# An antibody Fv against a heavy-metal-associated domain

The target was a heavy-metal-associated domain-containing protein from Eubacteriales, possibly just one domain of it.

Target sequence: MTKYKIKIDGMGCQKCVDNVERAFAGDGRIKQYEVKVGEAIVECDLTKEELKDLIDDAGYDLETVEEIEKM

Starting Fv: VH: QVQLKQSDAELVKPGASVKISCKASGYTSTSYLMHWVKQKPEQGLDWIGYIGMESGSTKYNEKFKDKVTLTADKSSSTASMHLNSLTSEDSAVYFCKRKEDRLRYWGQGTTLTVSS VL: DILMTQSHKFMSTSVGDRVSITCKASQDIYLPVAWYQQKPGRSPKVLIYSASNRDTGVPDRFTGSGSGTDFTLTISNVQSEDLTDYFCQQTIVPPFTFGVGTKLELK

Predicted starting complex, target first:
Amino acid sequence: MTKYKIKIDGMGCQKCVDNVERAFAGDGRIKQYEVKVGEAIVECDLTKEELKDLIDDAGYDLETVEEIEKM
Amino acid sequence: QVQLKQSDAELVKPGASVKISCKASGYTSTSYLMHWVKQKPEQGLDWIGYIGMESGSTKYNEKFKDKVTLTADKSSSTASMHLNSLTSEDSAVYFCKRKEDRLRYWGQGTTLTVSS
Amino acid sequence: DILMTQSHKFMSTSVGDRVSITCKASQDIYLPVAWYQQKPGRSPKVLIYSASNRDTGVPDRFTGSGSGTDFTLTISNVQSEDLTDYFCQQTIVPPFTFGVGTKLELK
Repeated sequence: MTKYKIKIDGMGCQKCVDNVERAFAGDGRIKQYEVKVGEAIVECDLTKEELKDLIDDAGYDLETVEEIEKM
Repeated sequence: QVQLKQSDAELVKPGASVKISCKASGYTSTSYLMHWVKQKPEQGLDWIGYIGMESGSTKYNEKFKDKVTLTADKSSSTASMHLNSLTSEDSAVYFCKRKEDRLRYWGQGTTLTVSS
Repeated sequence: DILMTQSHKFMSTSVGDRVSITCKASQDIYLPVAWYQQKPGRSPKVLIYSASNRDTGVPDRFTGSGSGTDFTLTISNVQSEDLTDYFCQQTIVPPFTFGVGTKLELK
């Protein structure tokens, strides 16, 4: 279980936030999340590479990933 | 320009093992997943699994977990798929694929033929 | 595992027509659906990701739509080079399963 702070490129509006939230809600490896325009806080059982792949499949680009807590 | 180059076609006997490789070239990040896909003409496409090229972390489709082992060599940007205990059911074309920003790349495919 | 069902294994059309290929997920997956085109002897080519986003360089005549369980790839003004195989894939949770494909043929 890791808590990440991420910046997401291509995410310019509230509809984009909704799309990322739905991708997170549909993935059982995502435990908790808070999504805002251009960024998110995510608690998950994913590596940085897996998280990048998830964001790419949602239609956006993972710009930065910061590991802020390991639980 | 990113390119995925797979190893050449293989003709092998039942019971043997084989390694299929996939080398990324061009300017690319090493922090990505390499996915593997199996294609038989009449059975379509099966997702095999992925490996993180930097982390070495793997995820397997349960259908393939006892057949396939994925490895990665970050220094050469090469992913490899090892198939063991080959049978005629393993005869297929195998693809590697990855993403780079918004571009999605597939290798050219490696044909594996298992014949007695 | 999520089953992706393409109900038509074969579909007939004519050059210039509009055709829609469908894919149904066995459970609600929201948006992460990709569509691929594959010509004989070639690697699959991504057309659409996230249900409706066209990949770079894909012609405007290819559009993806749908959400939840029902997804559609629509080809407007069908060209002769479009008469080939199309696959859907869910990309939300492993295993990332594919539909069995739909072959688009000349009527």

The site was mostly helical. One stretch presented the acidic Glu49, Glu50, Asp53, Asp56 and Asp57, then led through a loop to Asp61 on a strand. A second stretch included Asn19, Arg22, Gly26 and Arg29.

All structures and binding outcomes here were computed predictions, not measurements. Antibody residues carry H: (heavy chain) or L: (light chain), and target residues have no prefix. Numbering is sequential along each chain. Each variant was made from, and compared with, the best design so far, called the working design.

## The acidic stretch and its flanks

The first variant combined H:Leu33 to Asn with L:Ser50 to Val. The leucine had rested against Glu49, Glu50 and Asp53, and the serine had hydrogen-bonded to the Ala58 backbone. The model indicated a much weaker interface and gave no reliable pose. Asparagine offers less nonpolar surface and valine lacks a hydroxyl, so either mutation could have been responsible.

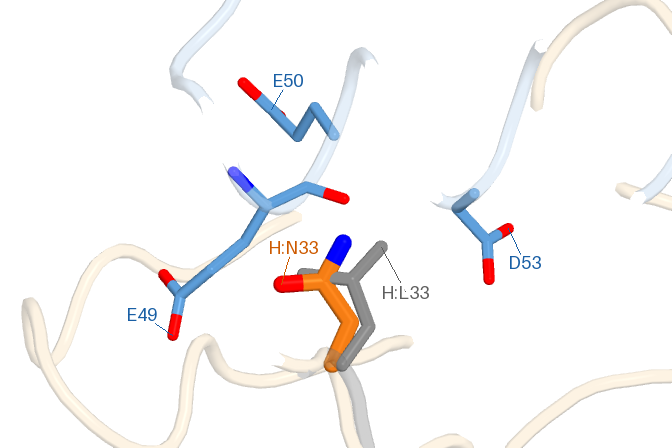
H:Leu33 to Asn is overlaid on the earlier pose, with the old side chain gray, the new one orange, and target residues Glu49, Glu50 and Asp53 blue. These views use one predicted model apiece and draw its polar contacts as dashes; the description keeps to bonds found in a majority of the models.

H:Tyr50 to Gly came with H:Asp101 to Ile. The tyrosine had hydrogen-bonded to Arg29 and Glu50 and lain against the latter, while the aspartate had grazed Asp56 and Asp61. Predicted engagement fell sharply. The complex could not be placed with confidence, but losing the tyrosine's ring and hydroxyl seemed the likelier cause.

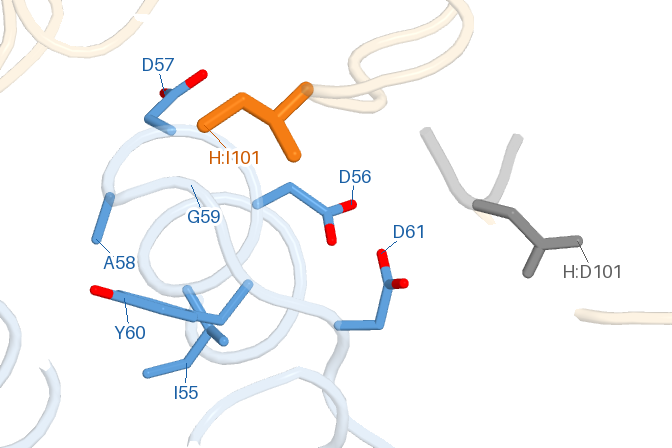
H:Asp101 to Ile is overlaid on the earlier pose beside the target segment from Ile55 to Asp61.

H:Ser31 to Ala and H:Gly52 to Tyr altered residues that had brushed Glu49, and in the serine's case Lys52 too. With both installed, the Fv was expected to be a far poorer binder. No dependable pose emerged, though a ring in place of glycine may have crowded the loop holding Glu49.

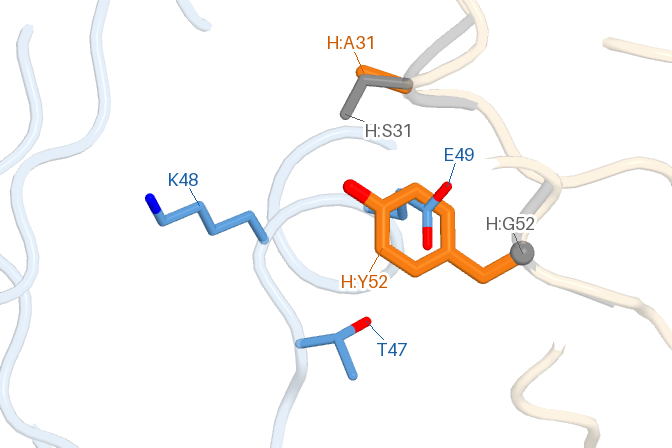
H:Gly52 to Tyr and H:Ser31 to Ala are superimposed on the earlier pose near Thr47, Lys48 and Glu49.

H:His35 to Asp was paired with L:Thr91 to Tyr. The histidine had hydrogen-bonded to Asp53, and the threonine had sat against Asp57. In the model, the pair greatly weakened the interface and left its geometry uncertain. A carboxylate facing Asp53 was probably repelled, and the tyrosine's bulk may also have hurt.

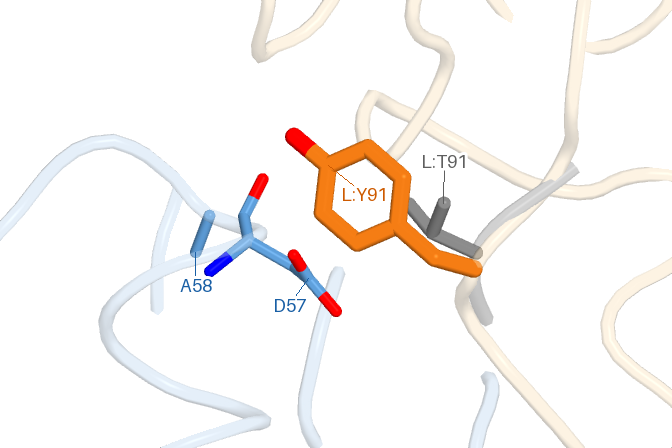
L:Thr91 to Tyr is overlaid on the earlier pose beside Asp57 and Ala58.

H:Thr30 to Asn and H:Ser31 to Thr changed neighbours in light contact with Glu49, the serine also reaching Lys52. Predicted engagement increased, and this variant became the working design. H:Asn30 stayed peripheral, while H:Thr31 settled against Glu49 and hydrogen-bonded through its backbone to Lys52. These gains may have outweighed the loss of a backbone hydrogen bond from H:Tyr32 to Glu49.

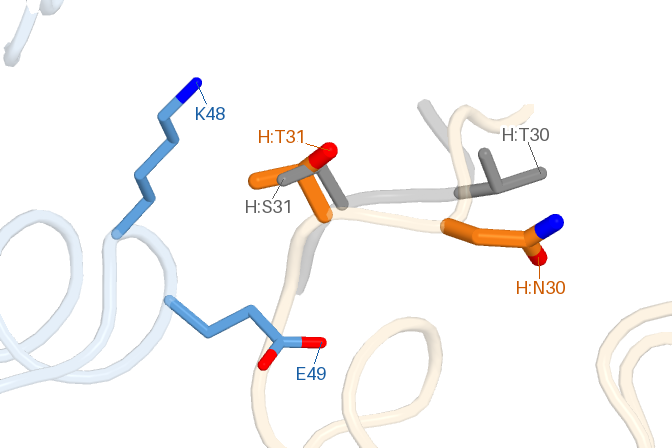
H:Ser31 to Thr and H:Thr30 to Asn are shown with Lys48 and Glu49.

## The Asn19 to Arg29 stretch and CDR-H3

H:Tyr50 to Gln replaced the partner of Arg29 and Glu50, while L:Leu31 to Phe replaced a residue skimming Asn19. The resulting Fv was predicted to be a much inferior binder, with no trustworthy pose. Glutamine can form hydrogen bonds but may have been a poor substitute for the ring, and phenylalanine may not have fitted.

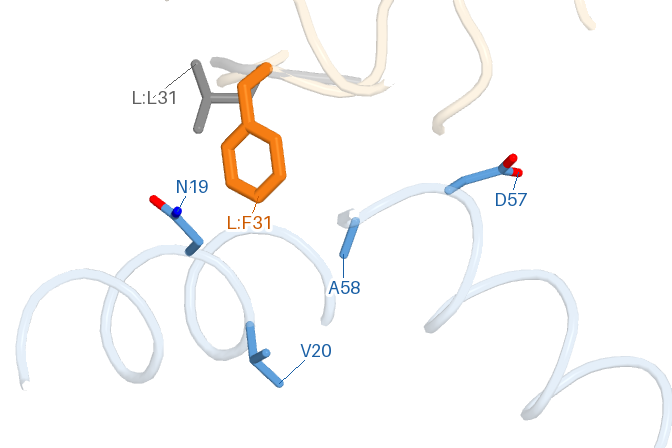
L:Leu31 to Phe is superimposed on the earlier pose among Asn19, Val20, Asp57 and Ala58.

H:Asp101 to His was combined with L:Tyr30 to His. The aspartate had lain near the like-charged Asp61, and the tyrosine had hydrogen-bonded to Asn19 and leaned on Arg22. The model reported a stronger interface, and both mutations were kept. L:His30 preserved the tyrosine's contacts and added a hydrogen bond to Arg22, while H:His101 only grazed Asp61. Relief of repulsion, the added bond or both could explain the gain.

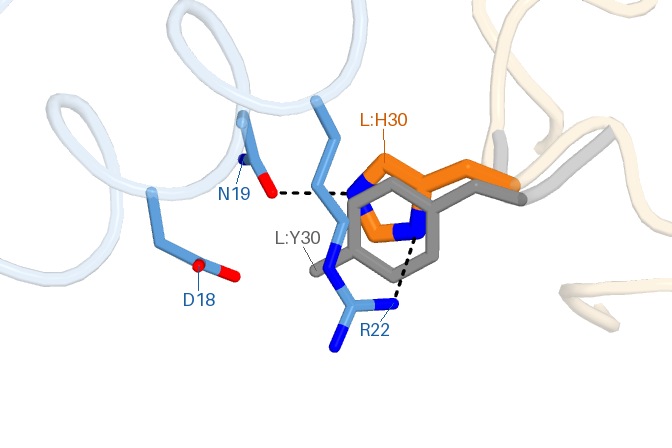
L:Tyr30 to His is shown with Asp18, Asn19 and Arg22.

H:Leu33 to Asn returned alongside H:Lys99 to Leu. H:Leu33 had covered Glu49, Glu50 and Asp53. The lysine had lain along Asp53 and Asp56 and formed salt bridges with Asp53 and Asp57. Computed engagement dropped steeply. There was no credible pose to inspect, but leucine cannot form salt bridges, and a repeat setback with H:Asn33 cast suspicion on that mutation too.

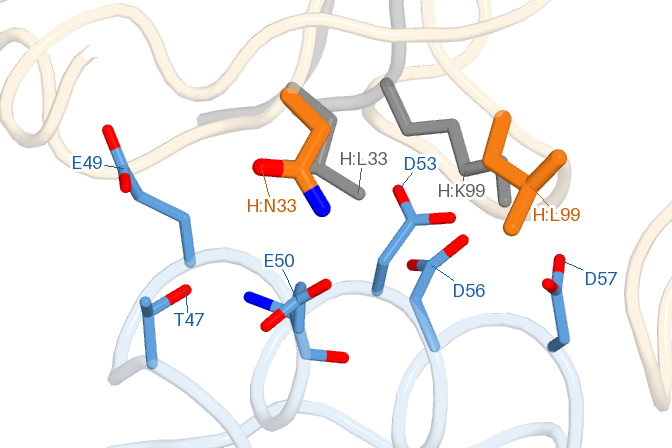
H:Lys99 to Leu and H:Leu33 to Asn are overlaid on the earlier pose near Glu49, Glu50, Asp53, Asp56 and Asp57.

The next variant carried H:Thr31 to Ser, L:Asp55 to Tyr, L:Ile92 to Val and L:Val93 to Ala. The threonine had contacted Glu49 and Lys52, L:Asp55 had no stable partner, and the other two had brushed Gly26 and Asp27. With these installed, the Fv was predicted to be a superior binder and became the working design. H:Ser31 kept the backbone bond to Lys52, L:Tyr55 made no lasting contact, and L:Ala93 skimmed Gly26. L:Val92 now nestled against Gly26 and L:Pro94 against Arg29, suggesting that smaller side chains let CDR-L3 sit closer, although no mutation was tested alone.

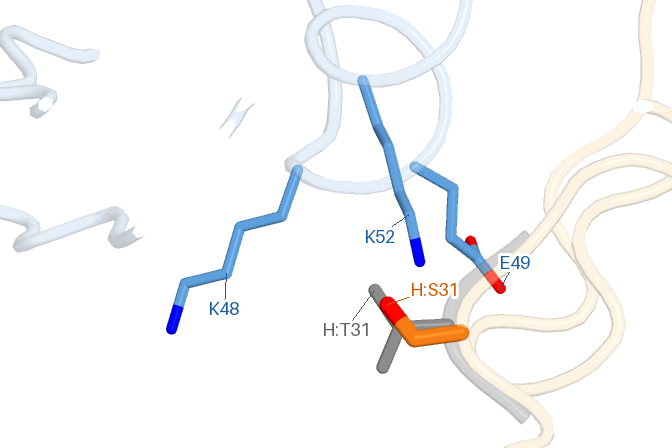
H:Thr31 to Ser is shown with Lys48, Glu49 and Lys52.

## The heavy-chain loops around Glu49 and Asp61

H:Ser29 to Phe changed a residue without a steady target contact, and the accompanying H:Tyr32 to His changed one that had just reached Glu49. The model indicated a weaker interface. H:Phe29 found no partner, while H:His32 lay against Lys52 and hydrogen-bonded to it. The contacts did not explain the decline.

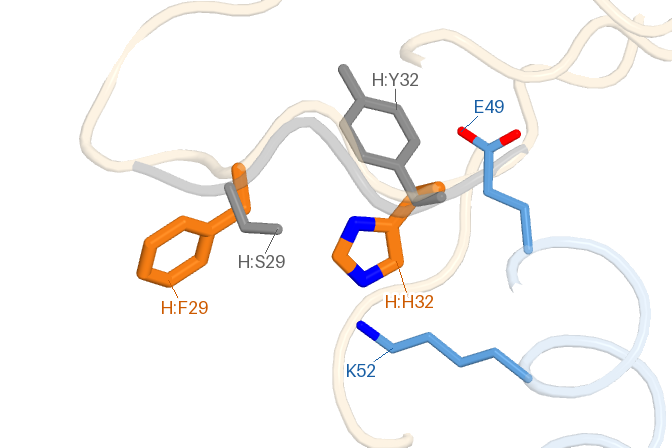
H:Tyr32 to His and H:Ser29 to Phe are shown with Glu49 and Lys52.

H:Met53 to Ser came with H:Arg102 to Pro. The methionine's backbone had bonded to Glu49. The arginine had hydrogen-bonded with Asp56 and Gly59 and formed a salt bridge with Asp61. Predicted engagement held roughly steady, and the working design was retained. H:Pro102 lost those contacts, and H:Arg104 lost its bridge to Asp57. Possibly in compensation, H:Ser53 added a side-chain hydrogen bond to Glu49, while H:Lys99 and H:His101 gained contact with Asp56.

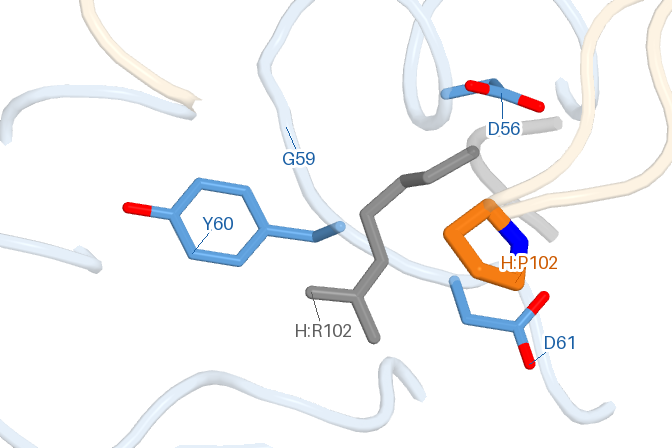
H:Arg102 to Pro is shown with Asp56, Gly59, Tyr60 and Asp61.

H:Ser31 to Pro and H:Leu33 to Ala replaced, respectively, a backbone partner of Lys52 and the side chain spanning Glu49, Glu50 and Asp53. This Fv was expected to bind far less well. Proline met Lys48 and Glu49 but lacked the Lys52 bond, alanine scarcely reached the target, and H:Lys99 lost its bridge to Asp53. New packing of H:Tyr32 against Lys52 and H:His101 against Asp61 apparently could not compensate.

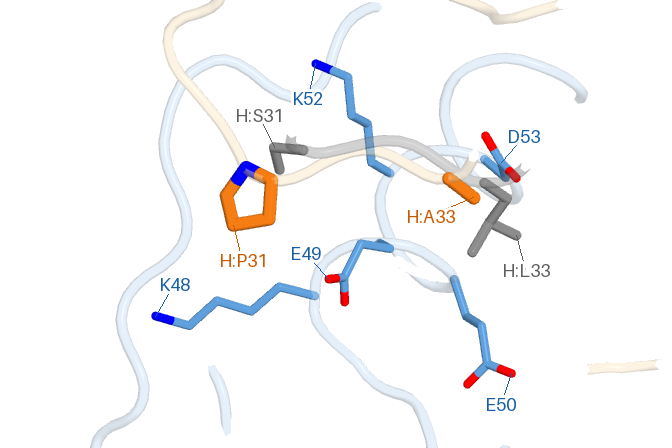
H:Leu33 to Ala and H:Ser31 to Pro are shown with Lys48, Glu49, Glu50, Lys52 and Asp53.

## Both chains along Thr47 to Asp61

H:Tyr50 to Trp and L:Ser50 to Tyr enlarged the partner of Arg29 and Glu50 and the partner of the Ala58 backbone, respectively. The modelled interface weakened severely, with no convincing pose. Either larger residue may have disrupted a closely fitted hydrogen bond.

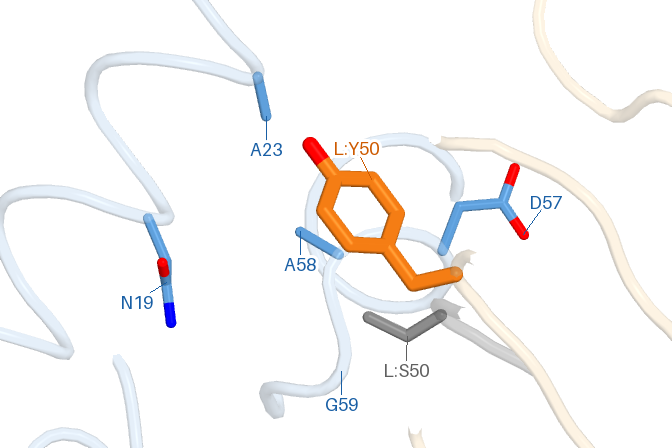
L:Ser50 to Tyr is overlaid on the earlier pose near Asn19, Ala23, Asp57, Ala58 and Gly59.

H:Glu54 to Thr was paired with L:Tyr49 to Ile. The glutamate's backbone had bonded to Glu49, and the framework tyrosine had lightly touched Gly59. Predicted engagement faded greatly. Neither replacement held a steady contact, and L:Ser50 lost its bond to Ala58. The original residues may have helped position their loops.

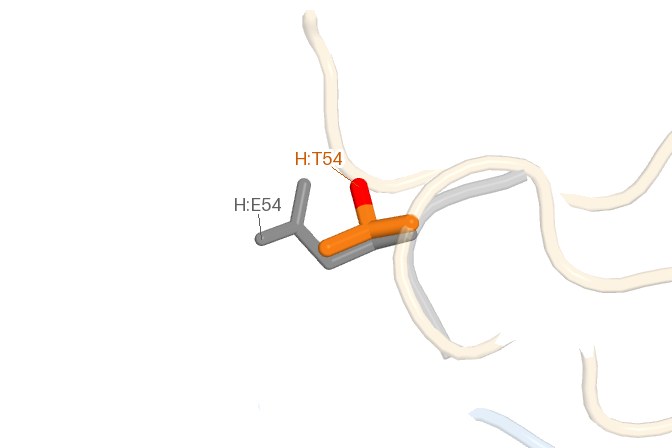
H:Glu54 to Thr is shown with the old binder laid onto the new pose and no target residue near enough to draw.

Another variant combined H:Ser57 to Gln, H:His101 to Lys, H:Arg104 to Asn and L:Thr91 to Tyr. The serine had grazed Thr47, and the histidine's backbone had bonded to Asp56. The arginine had formed salt bridges with Asp56 and Asp57, and the threonine had rested on Asp57. With all four installed, the Fv was predicted to be a much poorer binder. H:Gln57, H:Lys101 and L:Tyr91 lay against Thr47, Asp61 and Asp57, respectively, but H:Asn104 had no stable partner. Hydrogen bonds from H:His35 to Asp53, L:His30 to Asn19 and L:Ser50 to Ala58 also disappeared. Lost salt bridges or added bulk may have shifted the whole interface.

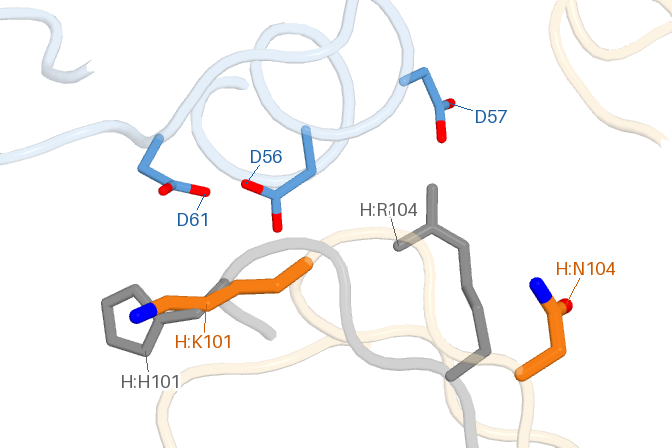
H:His101 to Lys and H:Arg104 to Asn are shown with Asp56, Asp57 and Asp61.

## The whole interface

The best design carried H:Thr30 to Asn, H:Asp101 to His, L:Tyr30 to His, L:Asp55 to Tyr, L:Ile92 to Val and L:Val93 to Ala, with H:Ser31 restored. Its predicted binding was far better than that of the starting Fv, and its interface was modelled with confidence.

Final Fv: VH: QVQLKQSDAELVKPGASVKISCKASGYTSNSYLMHWVKQKPEQGLDWIGYIGMESGSTKYNEKFKDKVTLTADKSSSTASMHLNSLTSEDSAVYFCKRKEHRLRYWGQGTTLTVSS VL: DILMTQSHKFMSTSVGDRVSITCKASQDIHLPVAWYQQKPGRSPKVLIYSASNRYTGVPDRFTGSGSGTDFTLTISNVQSEDLTDYFCQQTVAPPFTFGVGTKLELK

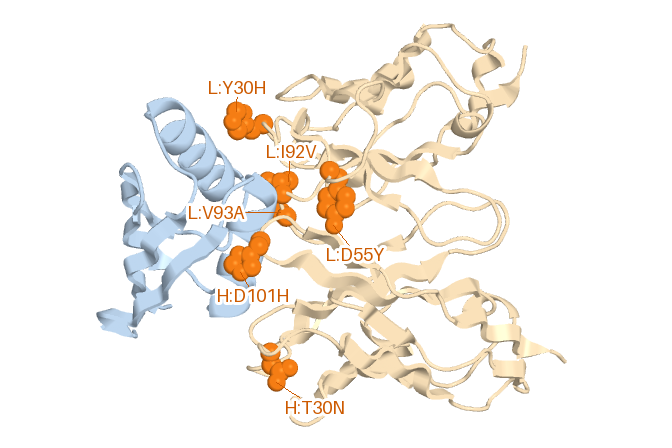
The final complex is shown with the target pale blue, the binder pale orange and the side chains that differ from the start as orange spheres.

Because mutations came in groups, preferences at single positions remained inferences. Along the acidic stretch, the predictions favored positive charge at H:Lys99 and H:Arg104, a hydrogen-bonding H:His35, and nonpolar coverage from H:Leu33. Glu49 was held by the backbone of H:Met53 through H:Ser55, and H:Tyr50 linked Glu50 with Arg29. H:Arg102 paired with Asp61 but appeared replaceable, at least alongside H:Ser53.

On the light chain, the predictions favored a polar L:His30 facing Asn19 and Arg22, with L:Asp28 forming a salt bridge to the latter. They also favored compact residues: L:Ser50 at Ala58, L:Thr91 at Asp57, and L:Val92 and L:Ala93 near Gly26.

They disfavored variants that placed acidic side chains beside the target's aspartates, removed the charge of H:Lys99 or H:Arg104, replaced H:Leu33 or H:Tyr50, changed H:Glu54 and L:Tyr49 together, or put large rings at H:Gly52, L:Ser50 or L:Thr91.